Designing a minibinder against a Thermoleophilia glutathione peroxidase

The most distinctive residue of this site is a cysteine, set in a target loop just ahead of a helix and joined at the surface by a tryptophan and several phenylalanines. The target is a glutathione peroxidase from Thermoleophilia, and the binder has 80 residues. Every structure and outcome here is a computed prediction, with no binding measurement behind it.

Target sequence: MRSRLCAGAVVLLGLAGCGSSEDTTTERSSSPTVVATPAAGTAPERSAPAAKGSSVLTGTAERLTGGRDDLADYRGDVVLVVNTASQCGFTGQFADLQELYAARKDRGFTILGFPSDSFDQELDDAQAIREVCEKNFGVEFPMFAKTAVTGDDAAPLFKRLAAATGEQPSWNFNKYLLDREGRVVGRFDSGDIPTQDIDRLLDTKS

Starting binder: NIDPEELLRVAREAVERARGGSFEEIFEEVMRAVKEFLARNGITDLSDEEMDRLMFEYGVIIKWYKDEEGRIRAVVVRRQ

The predicted pose of the binder on its target:
């Protein structure tokens, strides 16, 4: 019963969550960031957000349409990983994501979409999820089976993404940008599509 | 403390005012209208993500789709 509600007693919690969007001179956690990418540029980027780790594209994931992909098969592309939902105010962003994908796929770009109910806005039925993304928005980039993206139950990919950046998804339509080797180079909030960062990575020969 | 029926009406009217716009144009109009409504009810300083979450908690859902001509459409419904 206690709901806690709301009572959001800790008004400061909003500040803890602010790390994502308002950056006014303060902590940098609000910016979508590739941290410390060595502008000095020489060493290969072996780690994300800059310094450690290897490709996060390991293991397998089940497709929304059935079947499993080996995630390592996406190495070679610049990859945007997006956790999605069908009943979110941001769901119309599928249109922009599809346009981005269609315009750049021939340069070695893909989007991996992961429907998730972690924020309580996804449908239960895979066919219904397919209708939203395929029929309503004509999505042609890979979509996967519904998966958890936060907390202890998060799928292994999302645990690796959170470990690489220090941040799990904060809402639906958060994004992680991977270089052609599958290393994380940035994390972005729901309203942010990192077209310029994508184009920079695409301009770098793999 | 928020009346879900008023929130629903505010969101529906915003979608109608922005009809024909892009996703961003429709979404921004909804967020603007909901922010004004929440402020009149004493709730301020919410991000777009927080407002979207609050709309969902009150059973107000925006459903998005593209029509056959490729135009973005939205309809606001009650959850349940």
């Amino acid at each position: 019963m206690r709901s806690r509600l709301c009572a959001g007693a800790v008004v400061l919690l909003g500040l803890a969550g602010c790390g994502s969007s308002e950056d006014t001179t303060t902590e940098r956690s609000s910016s979508p960031t590739v941290v410390a990418t060595p502008a000095a540029g020489t060493a290969p980027e072996r780690s994300a957000p800059a310094a450690k780790g290897s490709s996060v594209l390991t293991g397998t994931a089940e497709r929304l349409t059935g079947g499993r992909d080996d995630l390592a098969d996406y190495r070679g592309d610049v990859v945007l990983v997006v956790n999605t939902a069908s009943q979110c105010g941001f769901t119309g962003q599928f249109a922009d994501l599809q346009e981005l994908y269609a315009a750049r796929k021939d340069r070695g770009f893909t989007i991996l979409g992961f429907p998730s109910d972690s924020f309580d806005q996804e449908l239960d039925d895979a066919q219904a999820i397919r209708e939203v993304c395929e029929k309503n928005f004509g999505v042609e980039f890979p979509m996967f089976a519904k998966t958890a993206v936060t907390g202890d139950d998060a799928a292994p990919l999302f645990k690796r993404l959170a470990a690489a950046t220090g941040e799990q998804p904060s809402w639906n339509f958060n994004k992680y940008l991977l270089d052609r080797e599958g290393r994380v180079v940035g994390r972005f909030d729901s309203g942010d599509i990192p077209t310029q960062d994508i184009d920079r990575l695409l301009d770098t020969k793999s | 403390n928020i009346d879900p029926e008023e929130l629903l009406r505010v969101a529906r009217e915003a979608v109608e005012r922005a009809r024909g716009g892009s996703f961003e144009e429709i979404f921004e109009e909804v967020m603007r209208a909901v922010k004004e409504f929440l402020a009149r009810n004493g709730i301020t300083d919410l991000s777009d993500e927080e407002m979207d979450r609050l709309m969902f908690e009150y059973g107000v859902i925006i459903k998005w789709y593209k029509d056959e001509e490729g135009r973005i459409r939205a309809v606001v419904v009650r959850r349940q």

Each mutant is compared with the template, meaning the best design so far. Swaps are always in the binder.

1. Lys66 to Gln changes a first-strand residue whose backbone hydrogen-bonds to that of target Asn136. Predicted affinity comes out even, and the template stays. Gln66 rests against target Phe137 without the backbone bond, so the gain and loss may offset each other.

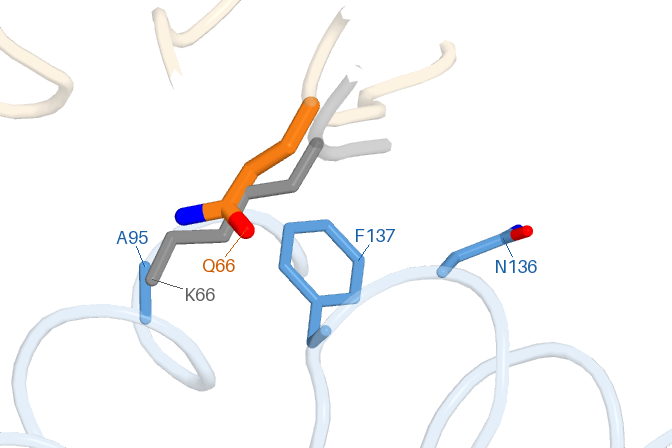
Lys66 to Gln near target Asn136 and Phe137, with the old side chain gray, the new one orange and target residues blue. These views use one predicted model apiece and draw its polar contacts as dashes; some don't hold up in repeat predictions, and the text doesn't count them.

2. Glu49 to Tyr comes with Trp64 to Tyr. Glu49, on the third helix, lies against target Phe90 and Trp171 and hydrogen-bonds to Ser170 and Ser190. Trp64, on the first strand, bonds to the target's Gly89 backbone and covers Thr91, Gly92 and Phe137. In a word, the prediction is worse, and by a lot. No reliable binding position emerges. Two polar anchors are altered together, so either could be responsible.

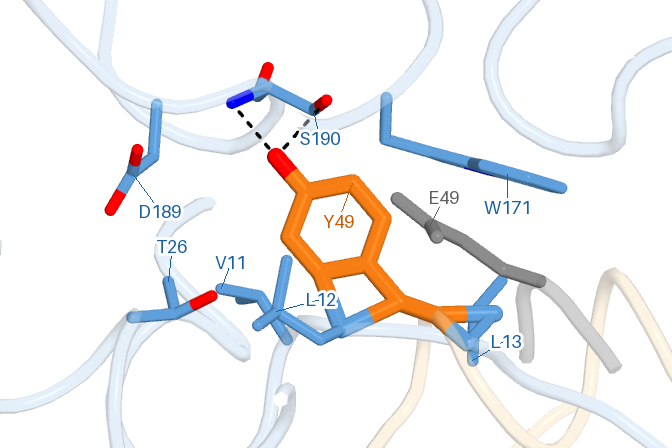
Glu49 to Tyr, with target residues including Trp171, Asp189 and Ser190.

3. Glu49 to Leu is paired with Tyr65 to Phe, exchanging the serine-binding acid and a strand residue that leans on target Asn136. Carrying both, the binder is expected to attach far less firmly. The model cannot place it with confidence. Leucine cannot make the glutamate's side-chain hydrogen bonds, a plausible cause, though the missing Tyr65 hydroxyl may also matter.

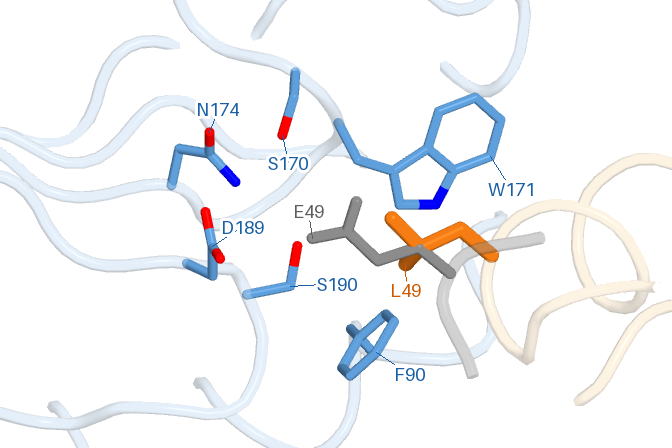
Glu49 to Leu among target Phe90, Ser170, Trp171 and Ser190.

4. Phe56 to Leu accompanies Lys66 to Met. Phe56, on the third helix, touches target Asp120 and Gln121, while Lys66 makes the backbone bond to target Asn136. Computed affinity comes out ahead, making this the new template. Leu56 keeps the Gln121 contact, and Met66 lies against the target's Asn136 and Phe137. A smaller side chain may suit the polar loop, or methionine the aromatic ring, and this pair cannot tell us which.

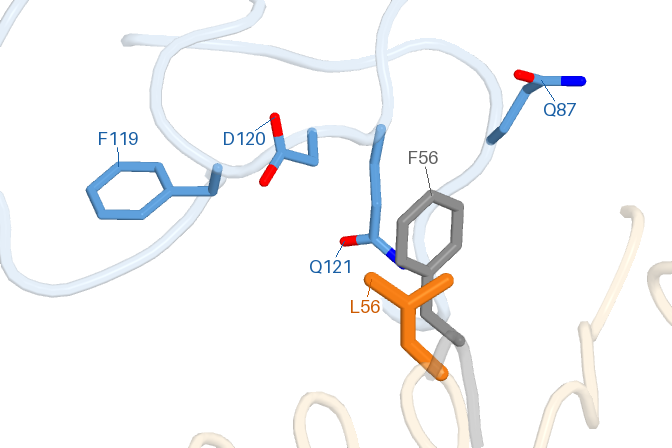
Phe56 to Leu beside target Asp120 and Gln121.

5. Ile62 to Gln replaces a first-strand residue resting on target Gly89. My one-word summary of the prediction is better, and the swap carries forward. Gln62 touches the same glycine, while binder Met66 loses its packing against target Asn136. An amide may suit exposed loop backbone better than a branched hydrocarbon, but the contacts don't explain the gain.

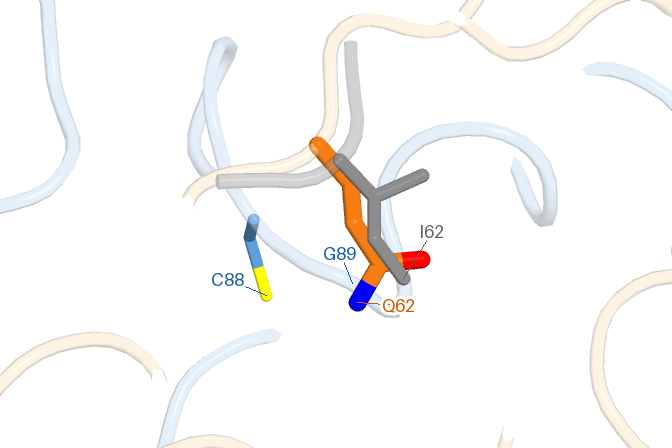
Ile62 to Gln next to target Cys88 and Gly89.

6. Asp52 to Met alters a third-helix residue that hydrogen-bonds to the target's Gly89 backbone and Trp171 while nestling against Phe90. With methionine, the binder is predicted to hold far less firmly. No convincing complex forms. A short carboxylate apparently bridges the target's cysteine and tryptophan loops in a way a longer, nonpolar chain cannot.

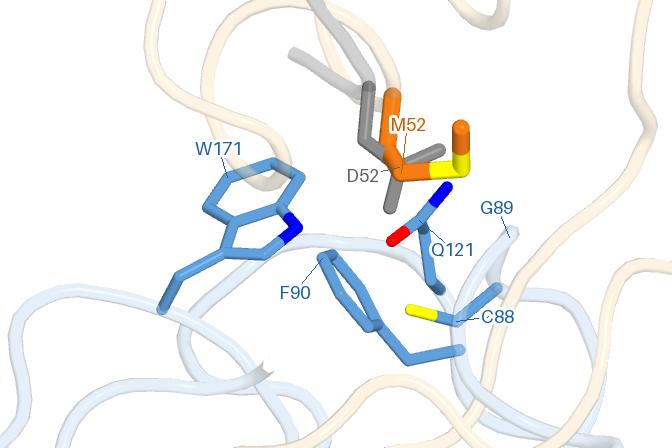
Asp52 to Met, overlaid on the earlier pose, with target Gly89, Phe90 and Trp171.

7. Met66 to Lys restores the original residue where the binder's backbone pairs with target Asn136. Modelled affinity comes out level, so the template keeps methionine. The binder shifts, but the backbone bond survives, as suits a contact that needs no particular side chain. This suggests Leu56 supplied the gain in mutant 4.

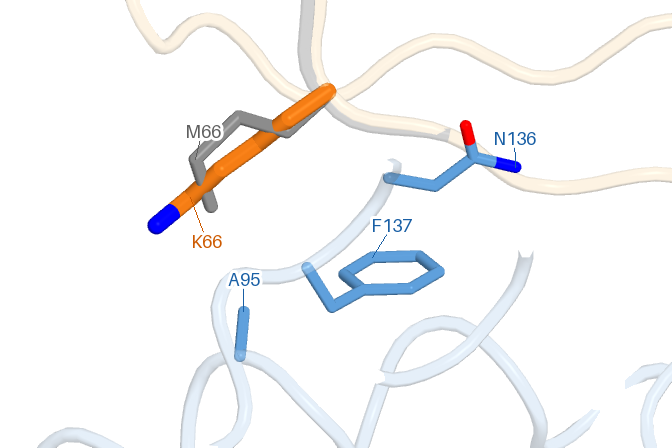
Met66 to Lys near target Ala95, Asn136 and Phe137.

8. Asp48 to Pro changes a third-helix residue that only grazes target Phe90. In a word, the forecast is neutral, and the swap is not kept. Proline makes equally little contact, so this position probably contributes little to the interface.

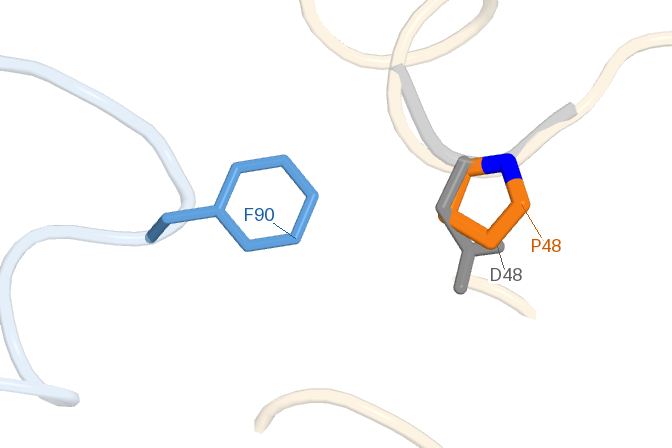
Asp48 to Pro beside target Phe90.

9. Met66 to Val again changes the residue whose backbone bonds to target Asn136. This binder is expected to attach less firmly. Val66 keeps the bond and adds contact with target Phe137, so the contacts don't account for the drop. Perhaps its short, branched shape fits less well than unbranched Lys, Gln or Met.

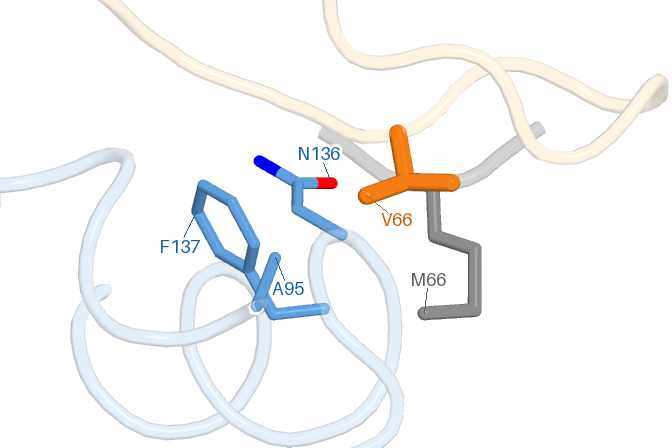
Met66 to Val near target Asn136 and Phe137.

10. Glu49 to Lys goes with Tyr65 to Gln. In this template, Glu49 hydrogen-bonds to target Asn174 as well as Ser170 and Ser190, and sits near the like-charged Asp189. Tyr65 still touches target Asn136. Predicted affinity falls far behind, and no trustworthy pose is found. Lysine might seem a good partner for the target's Asp189, but it cannot accept hydrogen bonds as glutamate does. The Tyr65 swap could share the blame.

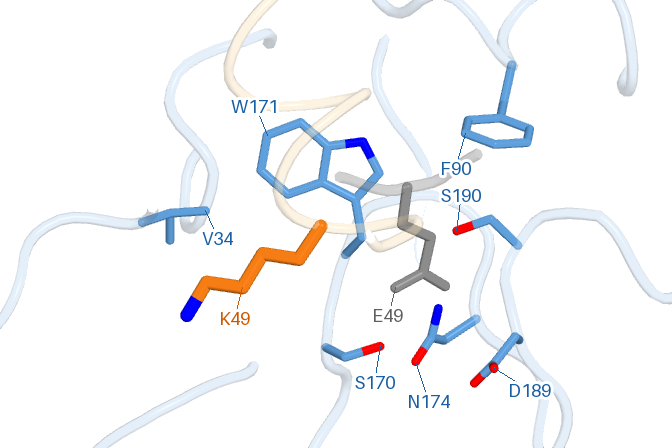
Glu49 to Lys, overlaid on the earlier pose, with target Ser170, Asn174, Asp189 and Ser190.

11. Lys63 to Leu is combined with Met66 to Lys. Lys63, on the first strand, just brushes target Gln87, and Met66 pairs with the target's Asn136 backbone. The computed verdict is better, and both swaps enter the template. The binder resettles with Leu63 against target Gln87, while Lys66 keeps the backbone bond and touches target Phe137. Since Met66 to Lys alone was neutral, the likely source is leucine's closer fit against the glutamine.

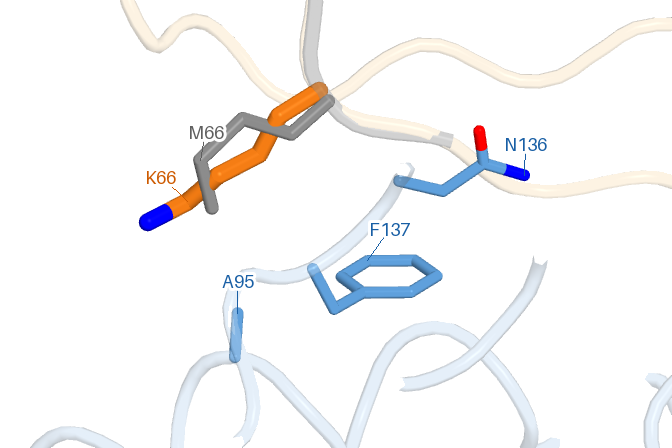
Met66 to Lys with target Ala95, Asn136 and Phe137.

12. Phe27 to Ile comes with Tyr65 to Met. Phe27, on the second helix, covers target Gly89 and Phe90, and Tyr65 rests on target Asn136. Carrying these, the binder is predicted to grip much less firmly. The pose moves, and Ile27 hardly reaches the glycine, whereas Met65 retains its contact. That points to lost aromatic packing at position 27, without proving it.

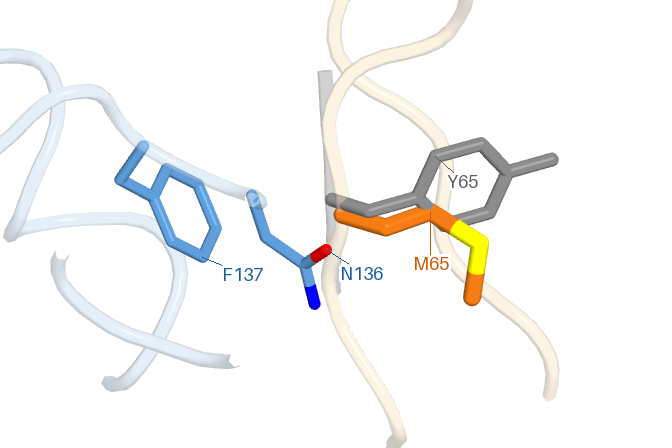
Tyr65 to Met beside target Asn136 and Phe137.

13. Phe23 to Tyr is paired with Leu63 to Tyr. Phe23, on the second helix, lies across target Phe90, Gly92 and Gln93, and Leu63 touches target Gln87. Modelled affinity comes out behind. Both tyrosines keep the packing and add hydrogen bonds, Tyr23 to the target's Gly89 backbone and Tyr63 to its Gln87. The binder also shifts, so the extra bonds may come at the cost of overall fit.

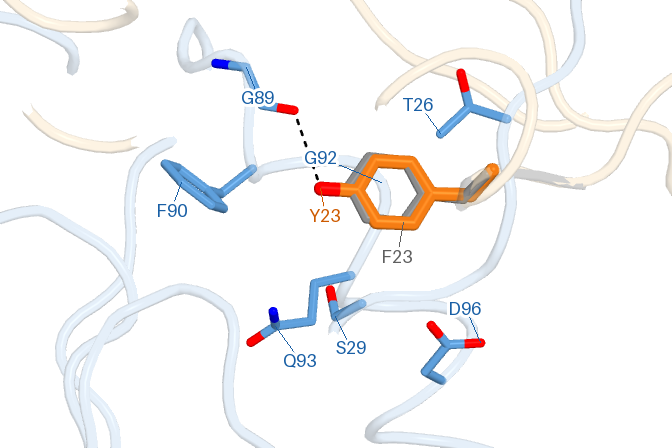
Phe23 to Tyr with target Gly89, Phe90, Gly92 and Gln93.

14. Phe23 to Tyr now accompanies Trp64 to Val. Phe23 sits on the target's Phe90 helix, while Trp64 bonds to the target's Cys88 and Gly89 backbone and spans Thr91, Gly92 and Phe137. Summed up, the prediction is much worse. In the shifted complex, Tyr23 touches only target Gly92, Val64 scarcely reaches target Phe137, and binder Gln62 and Tyr65 lose their contacts. Valine has neither the ring's breadth nor its NH donor, which probably adds to any cost from Tyr23.

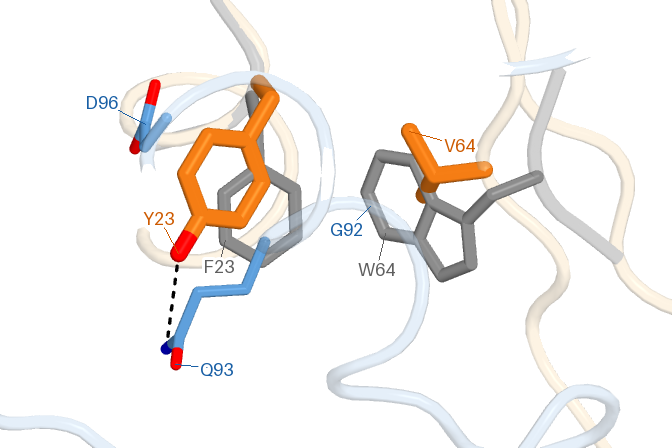
Phe23 to Tyr and Trp64 to Val, with target Gly92, Gln93 and Asp96.

15. Gln62 to Asp changes the residue lying on target Gly89. With aspartate, the binder is expected to hold less firmly. The contact persists, though the pose moves. A charged group may be harder to shield from water here than either Gln or Ile.

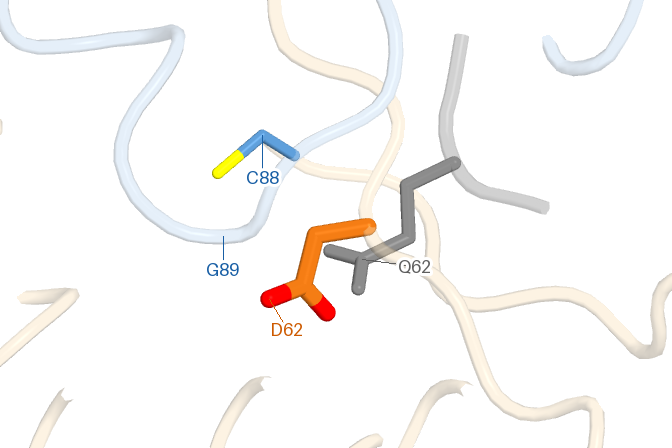
Gln62 to Asp next to target Cys88 and Gly89.

16. Phe27 to Ala goes with Arg79 to Gln. Phe27 covers target Gly89 and Phe90, and Arg79, in the binder's tail, hydrogen-bonds to the target's Asp120 backbone. Computed affinity lands far behind. The binder moves, and neither new residue keeps a lasting contact. Both shorter side chains probably lack the reach, and their effects cannot be separated.

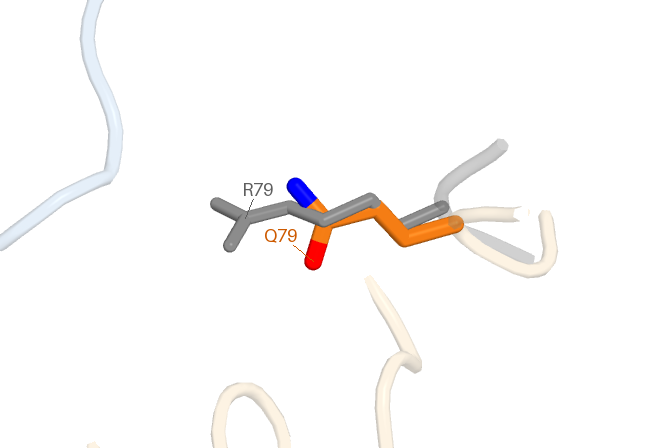
Arg79 to Gln, with no target residue close enough to be drawn.

17. Phe23 to Leu, on its own, replaces the ring lying over target Phe90, Gly92 and Gln93. In a word, the prediction is worse, and greatly so. Leu23 only skims target Gly92, Ala95 and Phe137. As the binder slides, its Lys66 and Ile72 gain contacts around target Lys135 and Asn136, but its Trp64 loses the bond to target Gly89 and its Tyr65 leaves Asn136. The flat ring seems to position the whole interface.

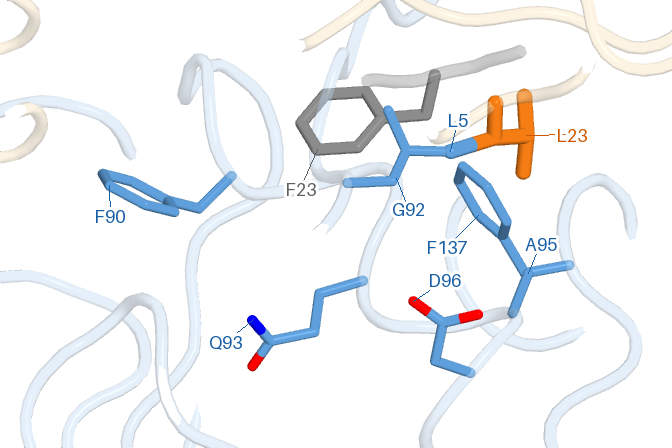
Phe23 to Leu with target Phe90, Gly92, Gln93, Ala95 and Phe137.

The best design overall is mutant 11, which differs from the start by Phe56 to Leu, Ile62 to Gln and Lys63 to Leu. It is predicted to bind far better than the start, with a confidently modelled interface.

Final binder: NIDPEELLRVAREAVERARGGSFEEIFEEVMRAVKEFLARNGITDLSDEEMDRLMLEYGVIQLWYKDEEGRIRAVVVRRQ

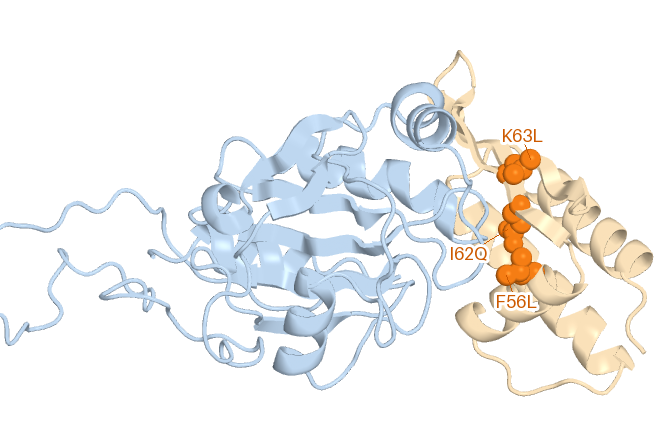
The final complex, with the target pale blue, the binder pale orange and side chains that differ from the start as orange spheres.

The predictions favor broad aromatic side chains over the target's Gly89 to Gln93 stretch, namely binder Phe23, Phe27 and Trp64. They also favor acids at binder positions 49 and 52, accepting hydrogen bonds around target Trp171. The evidence is most direct for Phe23 and Asp52, since Phe27, Glu49 and Trp64 were only changed alongside other residues.

Around that core, the models prefer binder Leu56 by target Gln121, a neutral Gln62 on target Gly89 and Leu63 against target Gln87. Binder position 66 accepts Lys, Met or Gln, and position 48 tolerates proline. The swaps to avoid are those that shrink the aromatics, remove either acid, or put Asp at 62 or Val at 66. Added hydrogen bonds, like those of the two tyrosines, do not guarantee better predicted binding.